Replacements in a minibinder against a bacterial methyltransferase

The starting design was a 63-residue minibinder set against an S-adenosylmethionine-dependent methyltransferase from Pseudomonadota. All structures here were computer models, and effects on binding were predicted from their interfaces rather than measured.

Target sequence: MSRLNTFIARLQAQKTLLEWAAAKLRSAGDQLQGPVIELGLGNGRTFDHLRELLPDRRIIAFDRTLDANPRSTPPAEDLVLGDIRTTAPAFAERFGAIGVLLHADLGNGVPANEAVLQRWLPDVVVRLTRSRAIVISSTQLEHPKLAALSLPPTVPEGRYYAYVRR

Starting binder: MVDLSNQVRDVREEAERILARLPPEVRRGVREALRTGAELMFFLGDRLYLVRGGEMYEVLPPQ

A model of the two together, with the target as the first chain:
């Protein structure tokens, strides 16, 4: 598979899982009240898509840098700037584990980076999310409070991952 | 839910001191937001700050 085709397949998996997770959250309605959390804002593409899918929910993004122009970034209440390993614990201490849907887009397929993420990201995800929250991630997460979900058949194995927060 | 209808405090007099304590990449992002009118939050220790309308505020904890 070409590098271009691999990139397209990853974006399609990401889009499909975001839509699938949003539908599950919409079906839960008032049973899961709280914000959506996005770890890794990047250029804002998935943030914009989540805003379209869930117009009645706050979406709080975390990113280390501000790389987009002001018109492309979330509103102030919706962007926390800084190293996620620092800002996520601070957020959790102040606001609690309030996320009802979390999307982590921090993996890049490089094994060394994935290994570093595995050391801290599962704990951060759990600290930011409530019981029954839906978690989708570009990288595998191993944690006793994260139970793997079966993906839709249209999402290739090993492209994206989904969990429910115990 | 994050609720920023809580009290905010103008920290204009403290802004340069706050910026000096931030990691360089966060400081750069905050300065860019102040210059352009972009909106964001950041933590310094356990304190939460808000940049909006080219100004910096501290977001006070709820009662």
């Amino acid at each position: 598979m070409s590098r271009l085709n691999t990139f397209i397949a990853r974006l399609q998996a990401q889009k499909t899982l975001l839509e699938w997770a949003a539908a599950k959250l919409r079906s839960a309605g008032d049973q899961l009240q709280g914000p959506v959390i996005e770890l890794g804002l990047g250029n804002g593409r998935t943030f914009d898509h989540l805003r379209e899918l869930l117009p009645d929910r706050r979406i709080i993004a975390f990113d280390r840098t501000l790389d987009a122009n002001p018109r492309s970034t979330p509103p102030a209440e919706d962007l926390v700037l800084g190293d996620i390993r620092t800002t996520a614990p601070a957020f959790a201490e102040r606001f609690g584990a309030i996320g009802v849907l979390l999307h982590a887009d921090l993996g890049n397929g490089v094994p060394a980076n994935e290994a570093v993420l595995q050391r801290w990201l599962p704990d951060v995800v759990v600290r930011l999310t409530r019981s029954r929250a839906i978690v989708i991630s570009s990288t595998q997460l191993e944690h006793p409070k994260l139970a793997a979900l079966s993906l839709p058949p249209t999402v290739p194995e090993g492209r994206y991952y989904a969990y429910v927060r115990r | 839910m994050v609720d920023l209808s809580n009290q905010v405090r103008d920290v204009r007099e403290e802004a340069e001191r706050i910026l000096a304590r931030l990691p360089p990449e966060v400081r750069r992002g905050v300065r860019e937001a102040l210059r352009t009118g972009a909106e964001l939050m950041f933590f310094l220790g356990d304190r939460l700050y808000l940049v909006r309308g080219g100004e910096m505020y501290e977001v006070l904890p709820p009662q």

The binder's second strand lay along a target strand, with M41 making backbone hydrogen bonds to target L79 and L81. Binder V2, F43 and L48 covered a largely hydrophobic patch around target F91 and F95. The binder's tail met target R94, and its E25 formed a salt bridge with target R64. Each trial altered the best design so far, called the template.

Trial 1. With P61Q, predicted affinity was on par with the template's. Glutamine in the binder's tail rested against target R94 just as proline had, so this contact apparently did not need the ring. The template was unchanged.

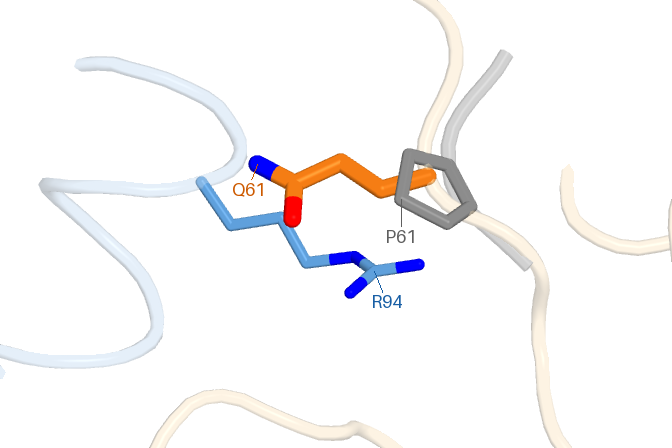
P61Q beside target R94, with the old side chain in gray, the new one in orange and the target in blue. Dashes in these pictures mark polar contacts in a single prediction; some don't hold up in repeat predictions, and the text doesn't count them.

Trial 2. M41W and F43Y were evaluated together, and the prediction was strongly unfavorable. On the pairing strand, M41 had packed against target V80, and F43 against target V80, T87, A90 and F91. The variant could not be placed with confidence. A bulky indole or an added hydroxyl may have fitted poorly, but their effects were not separated.

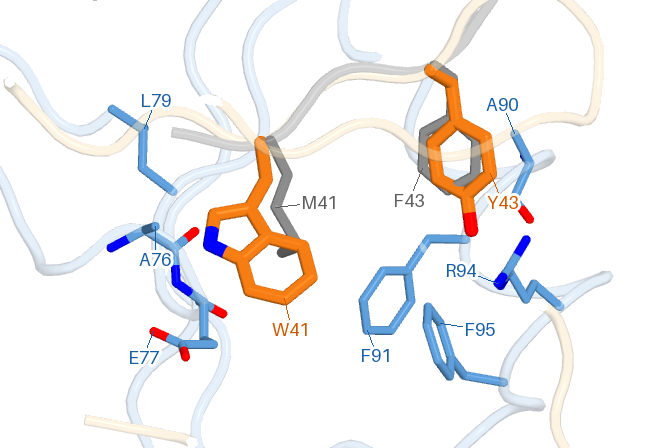
M41W and F43Y laid onto the template's pose, near target L79, A90, F91 and R94.

Trial 3. V2E with A33F seemed, in the model, very damaging to binding. In the N-terminal loop, glutamate gave up valine's backbone hydrogen bond to target R58 and its packing on target I60, F91 and F95. F33, in the second helix, reached target L79, but binder L60 lost its bond to target R94. A charge beside the hydrophobic patch was one plausible cause.

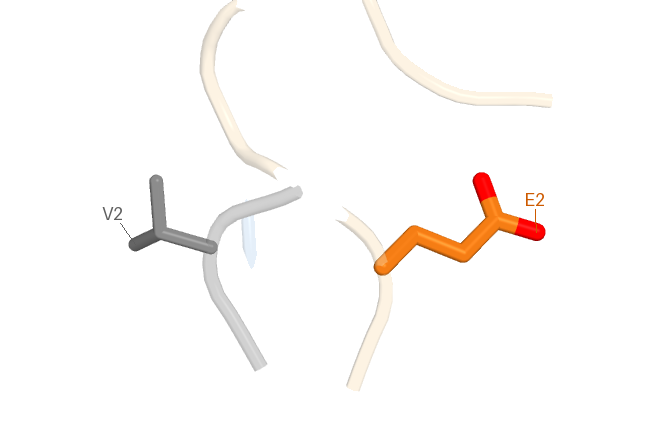
V2E, with the old binder laid onto the new pose and no target residue near enough to draw.

Trial 4. The V2T variant was predicted to bind about as strongly as the template. Threonine also lost valine's contacts and only grazed target R58, while binder S5 gained a hydrogen bond to target E77. Lost packing at position 2 was therefore unlikely to explain trial 3 by itself.

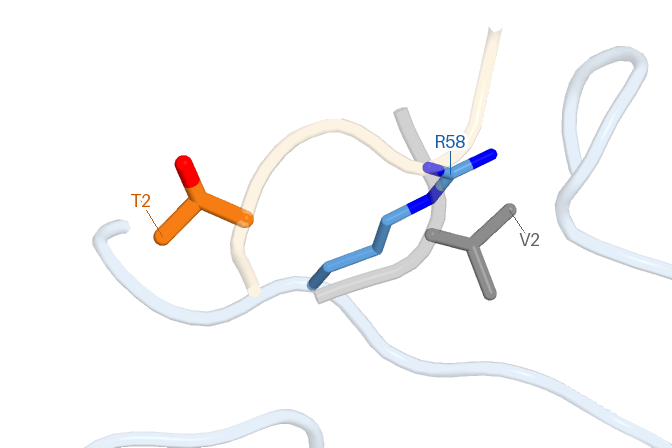
V2T near target R58, with the old binder laid onto the new pose.

Trial 5. Swapped into the template, V2I and E39A boosted predicted binding. The larger isoleucine kept valine's contacts and also reached target I98. In the loop before the pairing strand, A39 settled against target A76, which glutamate had only brushed, and binder L40 gained target L81. Either replacement could have supplied the benefit, and the pair became the template.

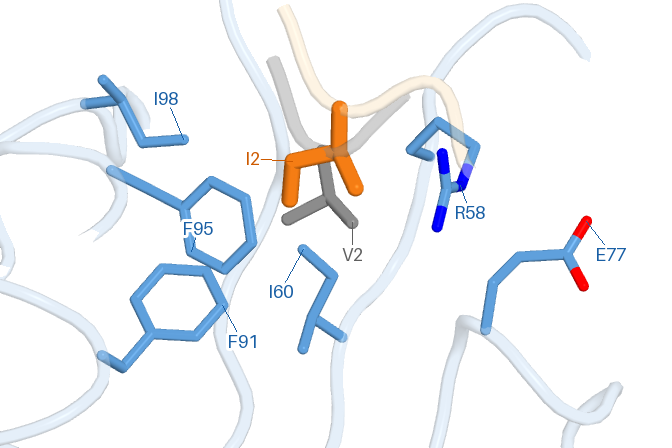
V2I among target R58, I60, F91, F95 and I98.

Trial 6. With V26N and M41V, computed affinity declined. Helix position 26 scarcely met the target before or after. V41 preserved the backbone pairing but lost methionine's packing on target L79. The shorter side chain may have covered the strand less well, though asparagine could also have disturbed the helix.

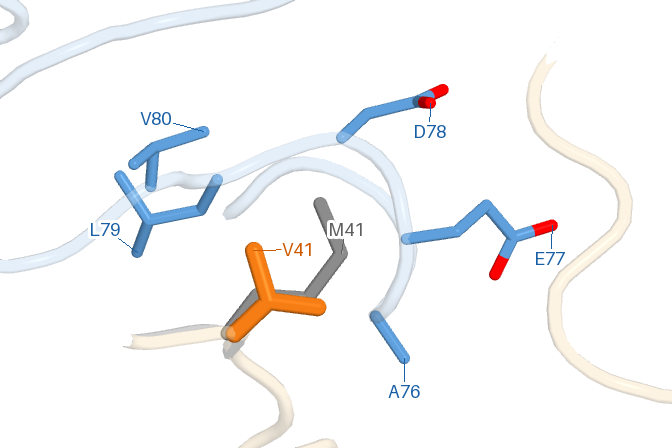
M41V beside target E77, L79 and V80.

Trial 7. For A38L with L48Q, the prediction was strongly unfavorable. Loop residue L38 gained packing on target L66. On the third strand, Q48 hydrogen-bonded to target R94 but lost leucine's contact with target F95, and binder L60 lost its bond to R94. A polar contact may have been a poor exchange for hydrophobic cover.

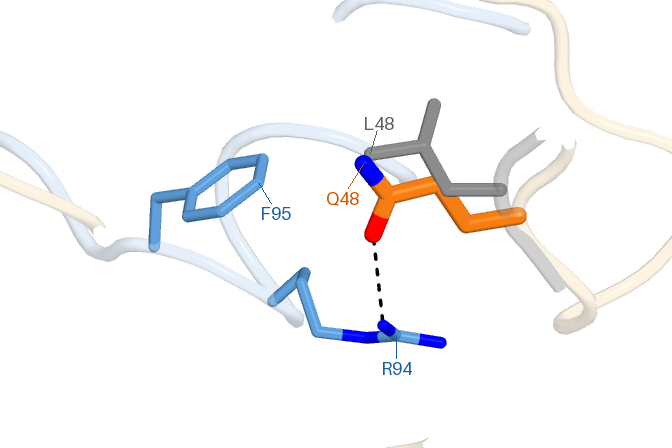
L48Q beside target R94 and F95.

Trial 8. I2L with F42S appeared to weaken modelled binding greatly, leaving no reliable pose. I2 had been well seated in the hydrophobic patch, whereas F42 had only skimmed target L81. Leucine's different branching might have mattered, or serine might have undermined the binder's own strand.

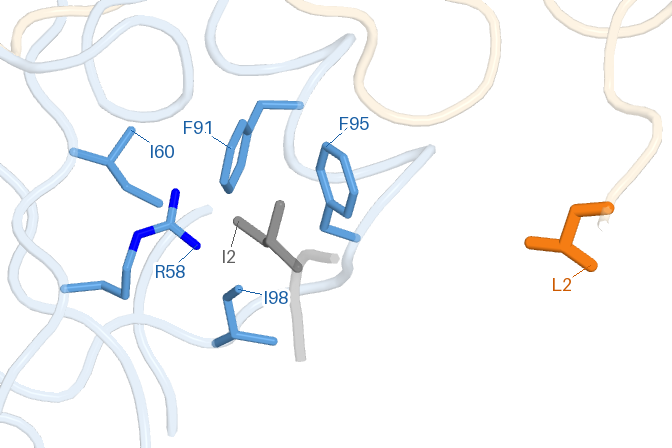
I2L laid onto the template's pose, near target I60, F91, F95 and I98.

Trial 9. The A38F and L50A variant was predicted to bind more strongly. F38 packed on target L66 and T73, where alanine had hardly reached L66. Position 50, on the third strand, stayed marginal, but binder A39 and R52 gained packing on target E77, and binder E32 on L66. The ring may have filled a gap while the alanine made room. Both were carried forward, with the credit unresolved.

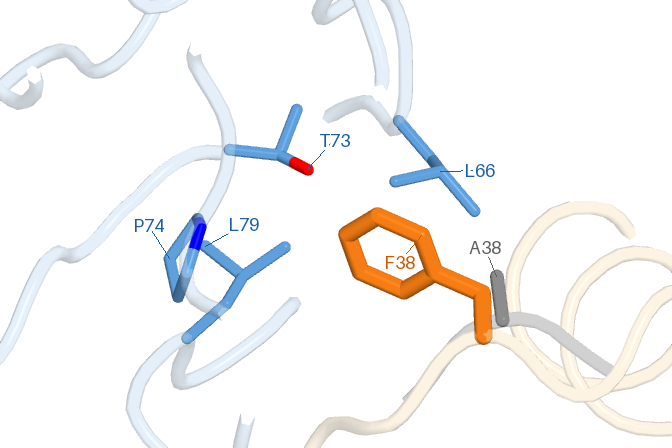
A38F against target L66, T73, P74 and L79.

Trial 10. Placed in the new template, I2V and E25D left predicted binding essentially unaltered. Valine lost isoleucine's hydrophobic contacts, and D25 kept the second helix's salt bridge to target R64 without glutamate's packing. Either acid seemed able to serve there. The template stayed as it was.

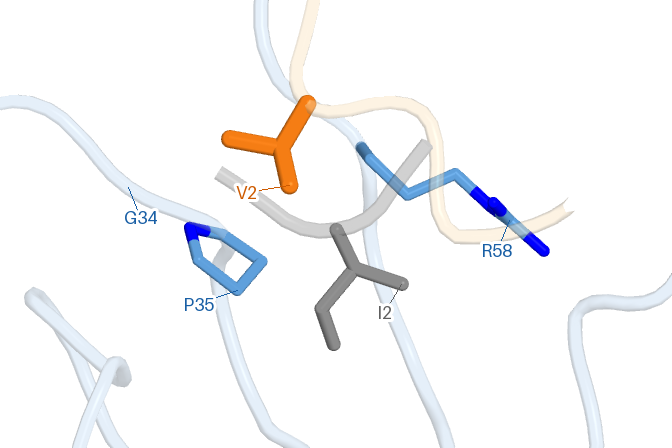
I2V near target G34, P35 and R58, with the old binder laid onto the new pose.

Trial 11. In silico, affinity fell with M1E and F42W. E1 lost methionine's packing on target G34, and W42 touched target L81 as lightly as phenylalanine had. Elsewhere, binder R52 lost its packing and salt bridge with target E77, an indirect change that may have contributed.

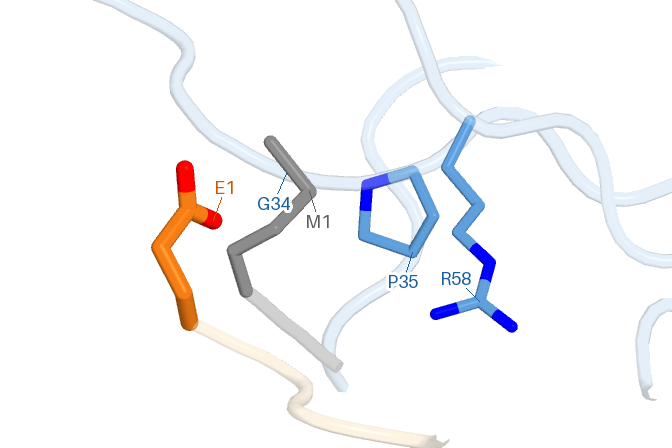
M1E near target G34, P35 and R58.

Trial 12. L4N and G29M together drew a strongly unfavorable prediction. Near the N-terminus, N4 lost leucine's contact with target E77. M29, in the second helix, packed on target T65, L66 and L81, but binder E25 lost its salt bridge, and binder E32 and R52 lost packing. Methionine may have wedged the helix away, or the missing leucine may have been responsible.

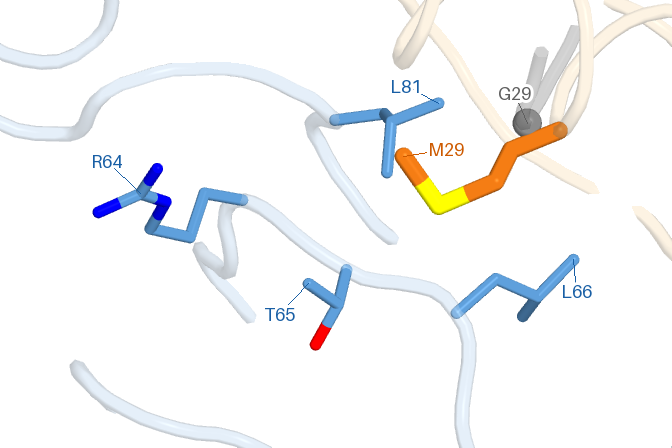
G29M among target R64, T65, L66 and L81.

Trial 13. I2V with F38I seemed inconsequential for predicted binding and was not kept. V2 packed only on target F95, with a backbone bond to target R58, while I38 held target L66 but lost T73. Position 38 apparently did not require an aromatic ring.

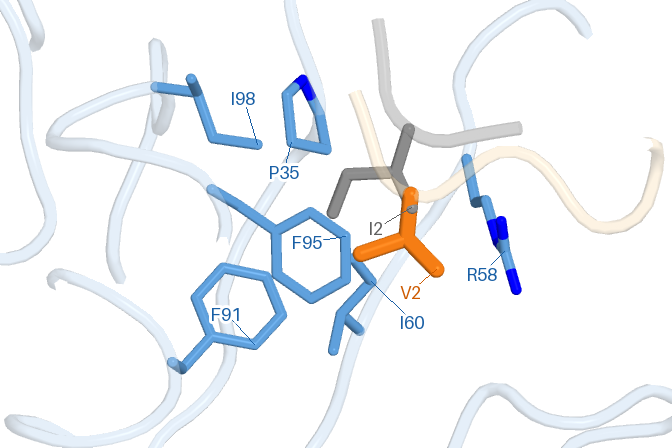
I2V near target R58, I60, F91, F95 and I98.

Trial 14. The I18V variant was expected to bind about as strongly as the template. Neither side chain, in the first helix, made lasting contact with the target, consistent with a conservative change away from the interface.

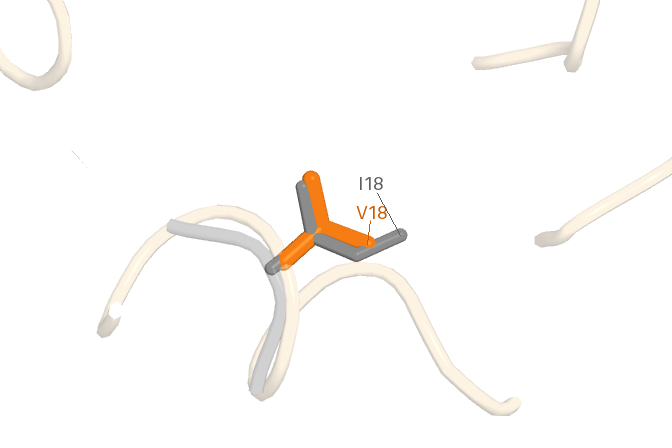
I18V, with no target residue near enough to draw.

Trial 15. Swapped in alone, V11S boosted predicted binding and gave the new template. This loop position had no stable target contact before or after. Binder L4 gained packing on target F95, and A50 took over from A39 and R52 in packing on target E77. Serine may have shifted the N-terminal loop, but the contacts offered no direct explanation.

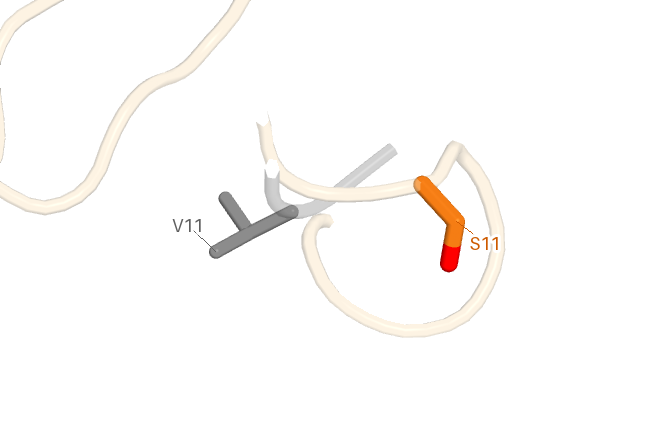
V11S, with the old binder laid onto the new pose and no target residue near enough to draw.

Trial 16. With L4E, computed affinity dropped sharply. Glutamate lost leucine's packing on target F95, and binder I2 lost target P35 and I98. This single replacement suggested that a hydrophobic residue here helped seat the N-terminus, which would also fit trial 12.

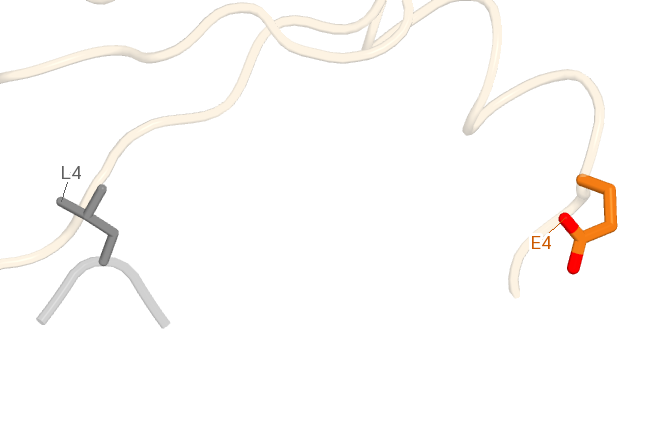
L4E, with the old binder laid onto the new pose and no target residue near enough to draw.

Trial 17. A33W with F43E was predicted to be strongly unfavorable, and no dependable pose emerged. A33 had only grazed target L66, while F43 had sat among target V80, T87, A90 and F91. A carboxylate would suit that site poorly, though tryptophan in the helix could also have been responsible.

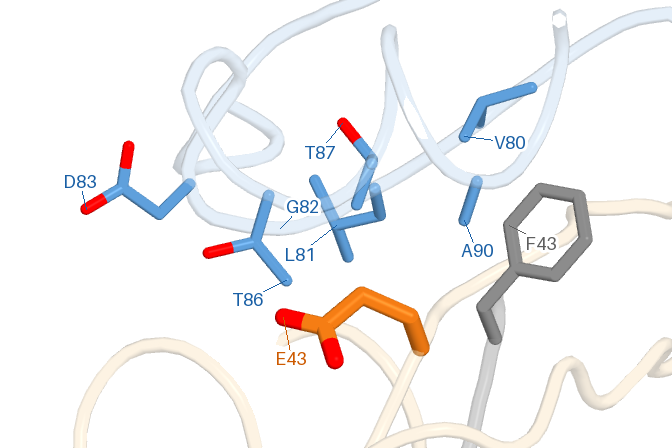
F43E near target V80, L81, T87 and A90.

Trial 18. L40M with L48N appeared highly detrimental to modelled binding. On the pairing strand, M40 kept leucine's contacts with target L79 and L81, whereas N48 lost its packing on target F95. As in trial 7, suspicion fell on the polar residue at 48, though it was never tested alone.

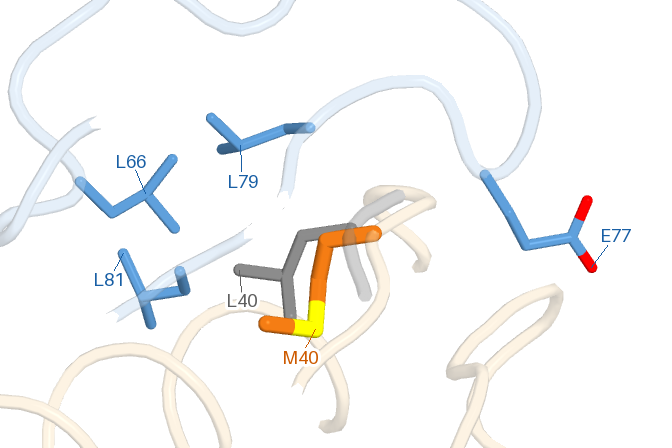
L40M near target L66, E77, L79 and L81.

The best design came from trial 15 and carried V2I, V11S, A38F, E39A and L50A. It was predicted to bind far better than the starting design, with a confidently modelled interface.

Final binder: MIDLSNQVRDSREEAERILARLPPEVRRGVREALRTGFALMFFLGDRLYAVRGGEMYEVLPPQ

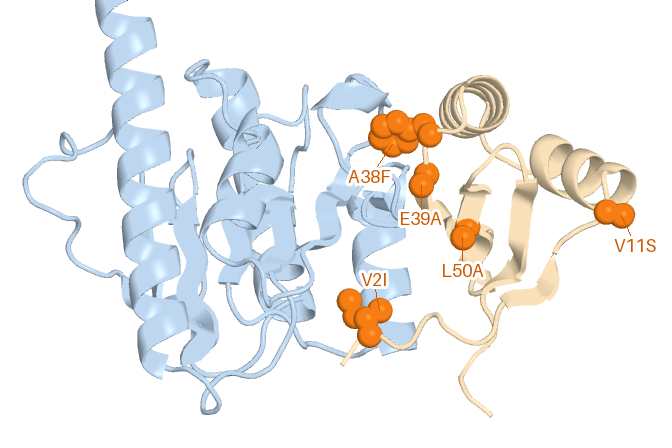
The final complex, with the target in pale blue, the binder in pale orange and side chains that differ from the start as orange spheres.

The predictions favored a strand paired with target L79 and L81 through binder M41, flanked by hydrophobic packing. Binder F43 lay against target F91, and L4 and L48 against F95, with the clearest evidence for L4. Position 2 accepted isoleucine, valine or threonine. The favored design also had a sizeable hydrophobic residue at 38 against target L66, alanines at 39 and 50, and serine at 11. Around the edges, an acid at 25 met target R64, binder R52 met target E77, and the tail's backbone bonded to target R94.

The predictions argued against polar or charged side chains at binder positions 4, 43 and 48, glutamate at 2, replacing M41, and added bulk at 29 or 33. Apart from L4E, these warnings rested on paired replacements and remained inferences.